Designing a minibinder for a MarR family regulator

The target is a MarR family transcriptional regulator from Lactobacillales, possibly just one domain of it.

Target sequence: METISQTFSELYDKILIRYENSSERSRQVPDLSASDEQYINFLYELDQPTLTSFAEKSQISKPAATRIIQRFLKKGYLSKQPSSQDKRVSYLHLSQQLRAYCQNSYHLFDQVFLQTISVLSPAERTQLAYLMDKVNQQL

Starting 82-residue binder: MPSSRTAREKLERARALLDELRERGLISEAEYRRYERELDAMAKSIPDNNGELTDEQEDAINGLFPLLNRYAPRFRFRRRRR

The predicted pose of the binder on its target:
Amino acid sequence: METISQTFSELYDKILIRYENSSERSRQVPDLSASDEQYINFLYELDQPTLTSFAEKSQISKPAATRIIQRFLKKGYLSKQPSSQDKRVSYLHLSQQLRAYCQNSYHLFDQVFLQTISVLSPAERTQLAYLMDKVNQQL
Amino acid sequence: MPSSRTAREKLERARALLDELRERGLISEAEYRRYERELDAMAKSIPDNNGELTDEQEDAINGLFPLLNRYAPRFRFRRRRR
């Protein structure tokens, strides 16, 4: 008999594969490597990312984060904006094209997720959302 | 990266995980090809770089492991049935 954690893992994998196989996903930014896409997603997930927060989110060293950021600046994936409150801090901004790509990817994943849970009643979906949020807020 | 693992060992592990994902149908063919291209490029550079990955290649492979490892617990649970 499967545990709750095994069931969650299997469900997540099934949803992710449905998302990856979605035809709408194929209209992505061209020539983006898999590793670059992962780091771009980390930047997108952060509110007002900095070198420090990006390194922490990505679980990499600050020297590694610096190399990635410099490469992304050179490729035009990012721009910097110095903080008016602390001149030692610069905020990192994804290009408009990459922000739109990430936003569309999240919307597509949401559509797939909602389709997957459509087997649940409205009351069950409401309870699921409440329980997931309750756990997530403790993390 | 800590010196406890060689570039060849990291690359071999990444390839094994990627191939297992494909065999089990846990990665799309398009994503498999993207990972494969990146790993193959790294592998081809090793002889020209004294058996090492460059810093940029280390950064790239570290960016891939979160996705490649997402299925590792399930691989442990299924080994006995194959």

The site is mostly helical, spanning target residues Q6 to R25, L32 to Y39 and A64 to R71. All structures are computed, and every verdict on binding comes from a predicted interface score rather than a measurement. Each mutant is compared with the template, the best design so far. Substitutions always refer to the binder.

1. What do D19E and I27V do? Binder D19 has no steady contact, and loop residue I27 grazes target I17 and E20. The mutant is superior by the score and becomes the template. Neither position changes its contacts, though binder E56 gains a salt bridge to target R71, so the cause is unclear.

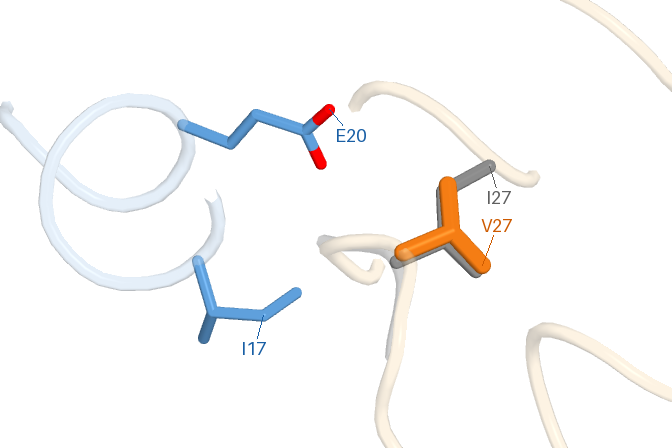
I27V beside target I17 and E20, with the old side chain gray, the new one orange and target residues blue. The close-ups each come from a single predicted structure, whose polar contacts are dashed; the text follows the consensus of the predictions, so the two can differ.

2. How do S28A and G63A fare? Binder S28 rests against target E20, and its backbone hydrogen-bonds to it; the backbone of G63, in helix 3, bonds to target Y39. This mutant is superior by the score, and both substitutions are kept. A28 preserves its contacts, while A63 trades the hydrogen bond for packing against target S35, Q38 and Y39. Its methyl group may fill a gap and steady the helix, although neither change is tested alone.

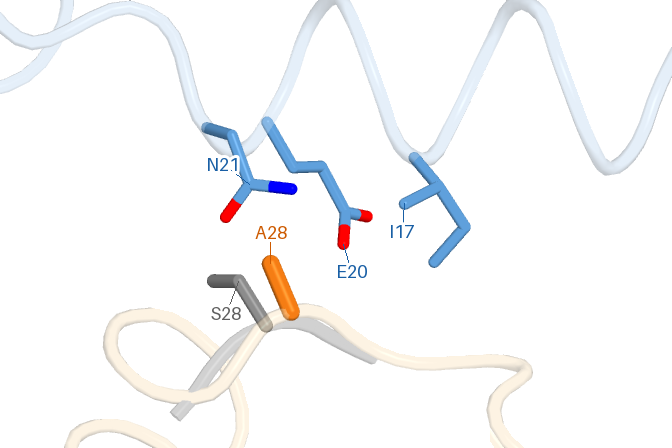
S28A with target I17, E20 and N21.

3. What follows from L26R and P66Y? Binder loop residue L26 lies against target D13, while P66 has no steady partner. By the score, the mutant is far inferior. R26 forms a salt bridge with D13 and Y66 hydrogen-bonds to target Q59, but the binder shifts, losing backbone hydrogen bonds between its A28 and target E20 and between its E38 and target S35. The new contacts apparently cannot offset that displacement.

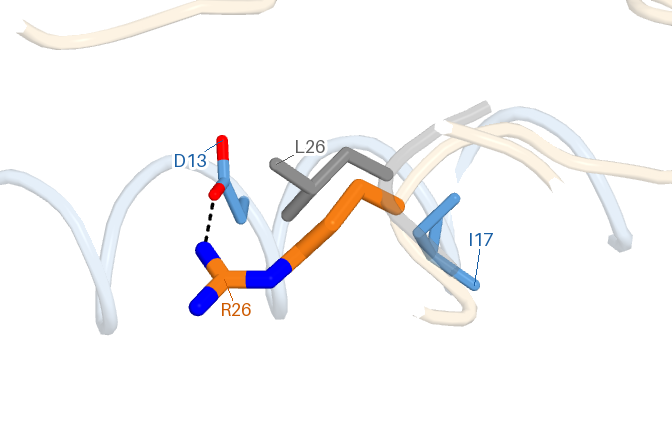
L26R with target D13 and I17.

4. What about V27P with L67H? Binder V27 brushes target I17 and E20, and L67 in helix 3 packs against target Q38. The pair is far inferior by the score, and no reliable complex is predicted. Proline may constrain the loop, or polar histidine may replace leucine's packing poorly.

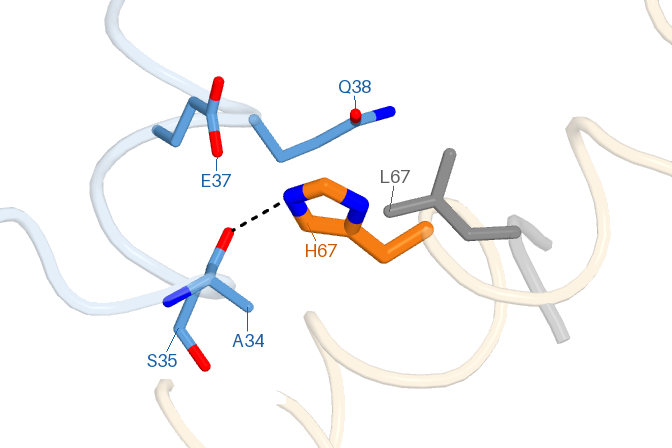
L67H with target A34, S35, E37 and Q38.

5. Where do G25A and D59R lead? Binder G25 skims target I17. D59, in helix 3, forms a salt bridge with target R67, rests on I68 and bonds to Y39 through its backbone. The result is far inferior by the score, and the binder's placement is uncertain. Arginine would face a like charge in target R67, although the loop may also need glycine's flexibility.

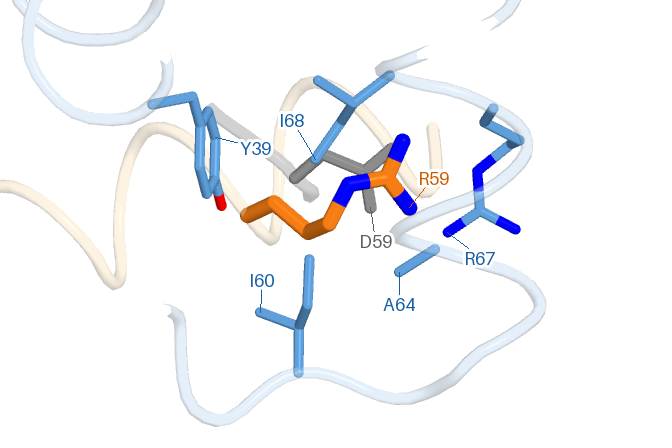
D59R laid onto the earlier design's pose, with target Y39, A64, R67 and I68.

6. How do A28S and L67N compare with the template? Binder A28 contacts target E20, and L67 meets target Q38. The mutant is far inferior by the score, with no trustworthy binding geometry. Earlier designs dock with serine at 28, so suspicion falls mainly on replacing leucine with the more polar asparagine.

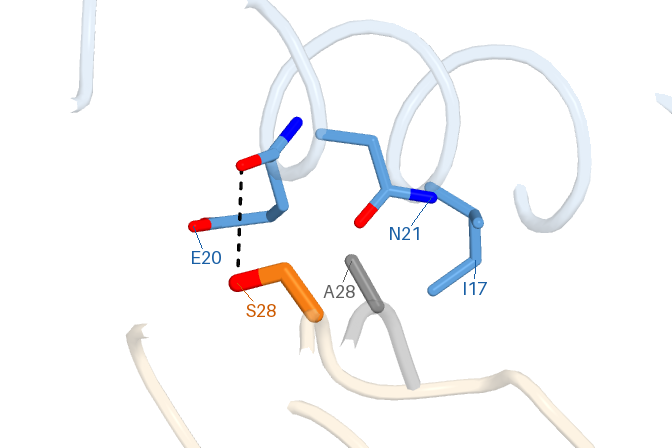
A28S with target I17, E20 and N21.

7. What happens with E31R and L67F? Binder E31, in helix 2, pairs with target R25 but sits near the acidic E20 and E37; L67 leans on target Q38. This combination is inferior by the score. R31 bridges to target E20 instead of R25, while F67 leaves Q38 and only grazes E20. The aromatic ring may fit poorly, and the exchange of salt bridges may also cost something.

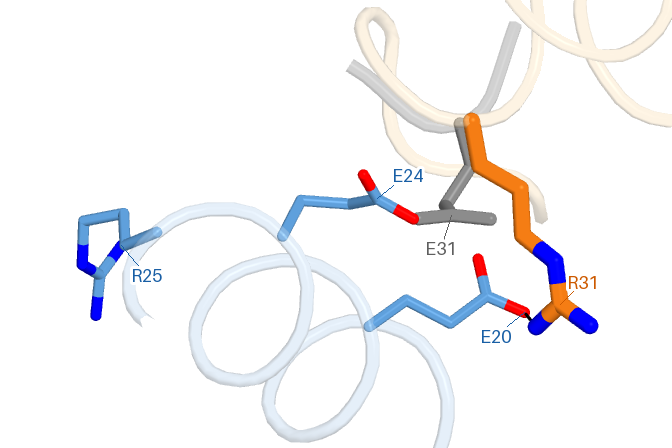
E31R with target E20, E24 and R25.

8. What is the effect of E38L and D59I? Binder E38, in helix 2, hydrogen-bonds to the backbone of target A34 and S35 and to the S35 side chain; D59 pairs with target R67. By the score this mutant is far inferior, and it finds no dependable position. Hydrocarbon side chains can supply neither those hydrogen bonds nor the salt bridge, which probably explains the loss.

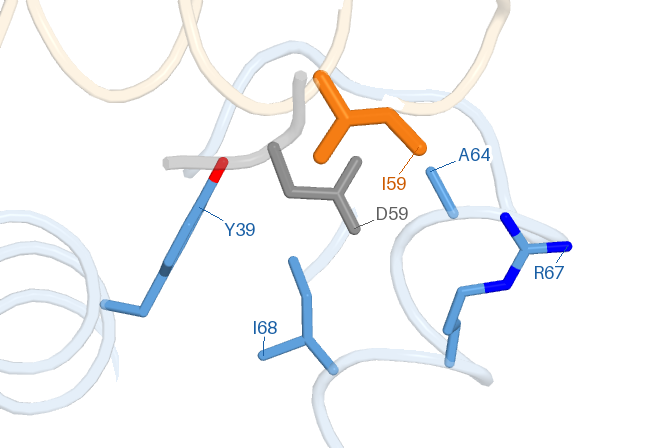
D59I with target Y39, A64, R67 and I68.

9. What do Y71K, P73K and F77Q bring to helix 3? Binder Y71 packs against target Y12 and L16, while P73 and F77 have no steady contacts. The triple mutant is superior by the score and becomes the template. K71 forms a salt bridge with target E20, K73 stays unpartnered, Q77 brushes target Q6, and binder R78 gains a hydrogen bond to target S9. Positive charge plausibly suits this acidic stretch, and removing proline may help the helix, but the contributions cannot be separated.

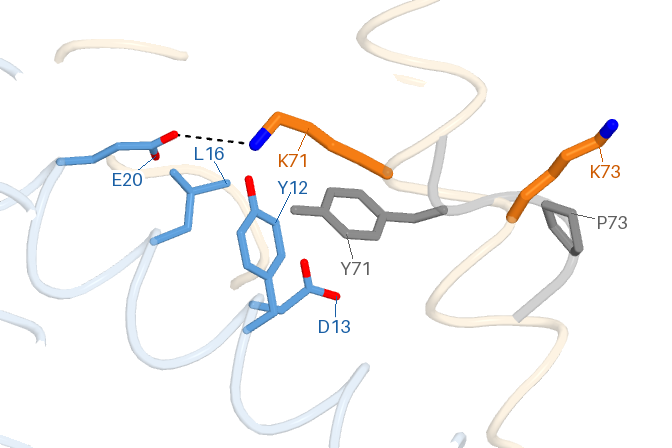
Y71K and P73K with target Y12, D13, L16 and E20.

10. Do N50G and P66Y matter? Neither binder N50, in a loop, nor P66 touches the target steadily. The mutant is far inferior by the score. The new residues make no steady contacts either, but binder E38 loses its hydrogen bonds to target S35. An indirect change in the binder's shape may be responsible.

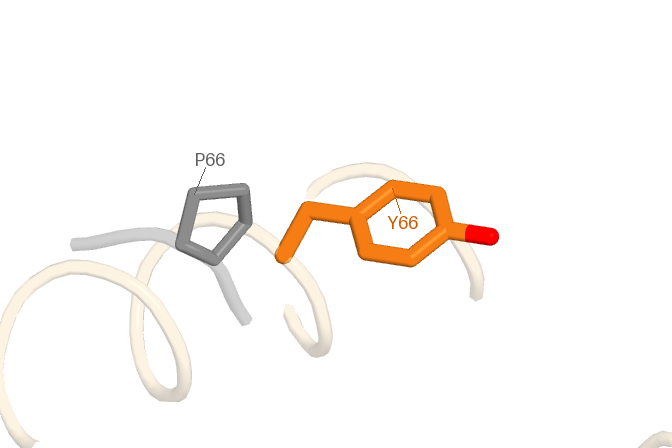
P66Y, with no target residue close enough to be drawn.

11. How do R34N and D55E perform? Binder R34, in helix 2, bonds to the backbone of target L32 and S33, rests on A34 and pairs with E37; D55 lies against target R67. Together they are inferior by the score. E55 gains a salt bridge with R67, but N34 keeps only the packing on A34. Short, neutral asparagine probably gives up more than glutamate adds.

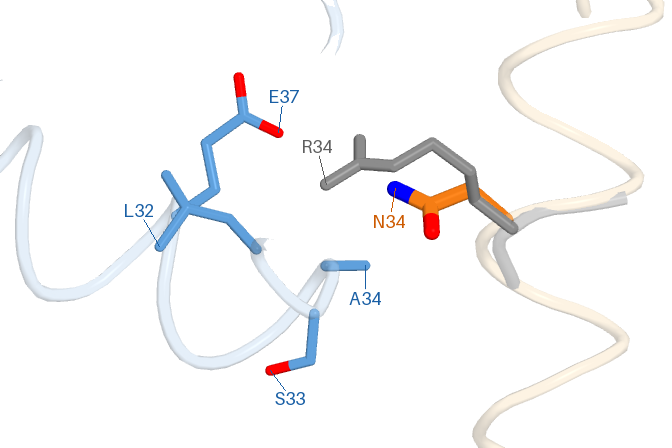
R34N with target L32, S33, A34 and E37.

12. What comes of E31Y, A41S and Q77F? Binder E31 touches target E20 and pairs with R25, A41 has no steady partner, and Q77 grazes target Q6. The outcome is far inferior by the score. Y31 packs against target A34 and bonds to its backbone, while S41 and F77 make no steady contact. The binder moves, losing hydrogen bonds to target E20 and S33, perhaps because tyrosine draws helix 2 out of place.

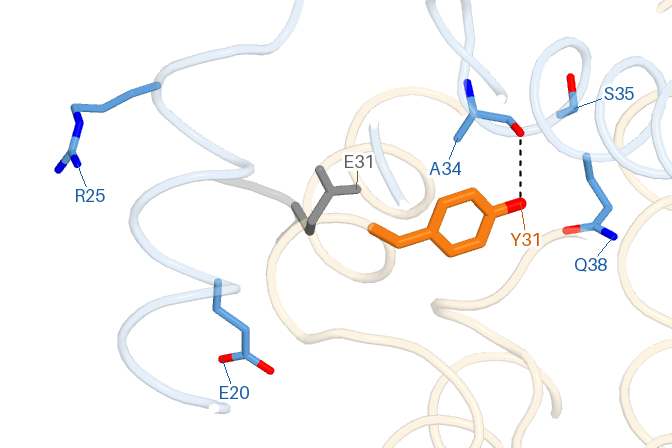
E31Y with target E20, R25, A34, S35 and Q38.

13. What difference do A60S and R78K make? Binder A60 lightly touches target S35; R78 bonds to target S9, packs against S9 and E10, and pairs with D13. This mutant is inferior by the score. S60 adds a hydrogen bond to S35, and K78 keeps E10 and D13 but loses S9. Arginine's broader head group may serve several partners better than lysine's amine.

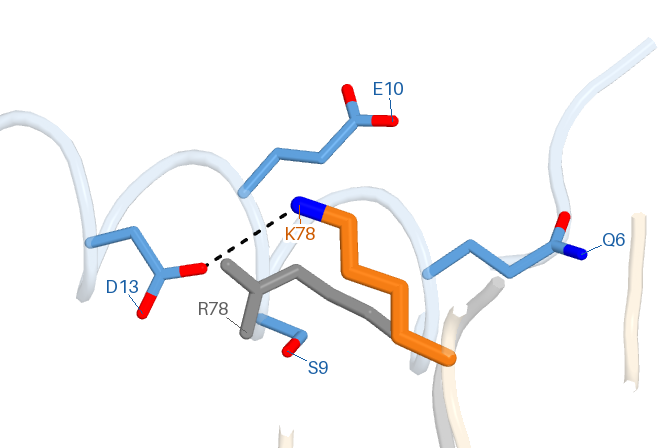
R78K with target Q6, S9, E10 and D13.

14. What results from A30F, P66Y and Q77F? Binder A30 and P66 lack steady contacts, and Q77 skims target Q6. By the score, the mutant is inferior. F30 packs against target R25, S26 and V29, and Y66 against target Q38 and F42, while F77 has no steady partner. Binder R78 loses its bond to target S9, but the contacts do not clearly explain why the added packing fails to help.

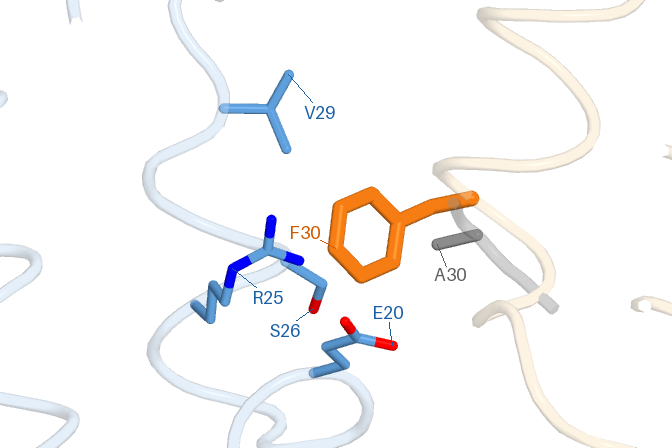
A30F with target E20, R25, S26 and V29.

15. How does the design respond to N62F and R74K? In helix 3, binder N62 grazes target Y39, and R74 rests on target Y12 while pairing with D13. The mutant is far inferior by the score, with no convincing docked arrangement. Lysine retains the charge, so arginine's shape may matter, or phenylalanine may crowd Y39.

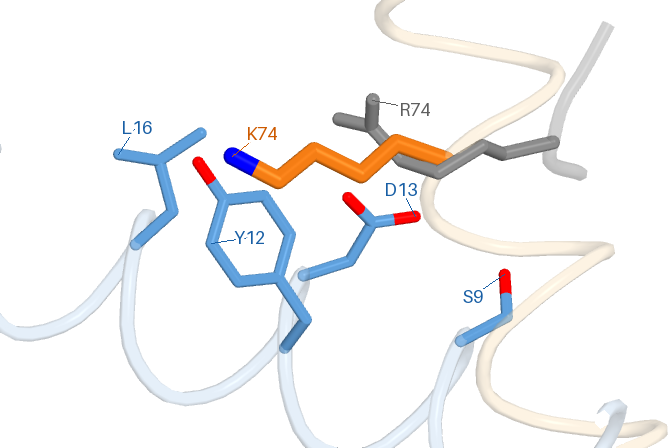
R74K laid onto the earlier design's pose, with target S9, Y12, D13 and L16.

16. What do D55S and A63P change? Binder D55 lies against target R67, and A63 against target S35 and Y39. The pair is far inferior by the score. S55 and P63 keep those contacts, and P63 also touches target Q38, so lost packing is no explanation. Proline may strain helix 3, and serine removes a negative charge near target R67.

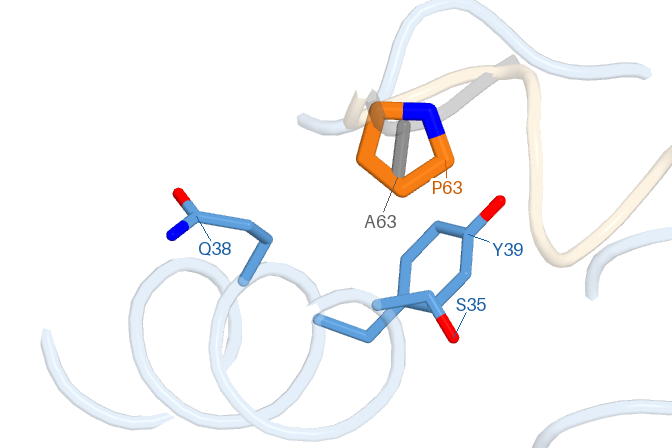
A63P with target S35, Q38 and Y39.

The best design is mutant 9, carrying D19E, I27V, S28A, G63A, Y71K, P73K and F77Q. It is far superior to the start by the score, and its interface is predicted with confidence.

Final sequence: MPSSRTAREKLERARALLEELRERGLVAEAEYRRYERELDAMAKSIPDNNGELTDEQEDAINALFPLLNRKAKRFRQRRRRR

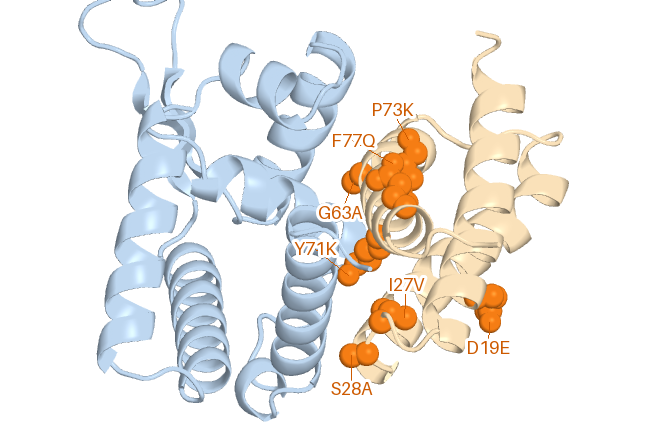
The final complex, with the target pale blue, the binder pale orange and side chains that differ from the start as orange spheres.

The predictions favor a binder that matches this target's charges and packs compactly, though every inference rests on combined substitutions. Basic binder residues K71, R74 and R78 meet target E20 and D13, with arginine apparently preferred at 74 and 78. Acidic E31 and D59 meet target R25 and R67. Binder R34 and E38 supply hydrogen bonds along the target backbone from L32 to S35. Small A63 and aliphatic L64 and L67 cover target A34, S35, Q38 and Y39, while the backbone at binder position 28 bonds to target E20.

The predictions disfavor removing or reversing those charges, replacing binder L67 with polar or aromatic residues, and introducing proline at 27 or 63. Every mutant with tyrosine at 66 is also inferior by the score. New contacts tend not to help when they displace the existing hydrogen bonds.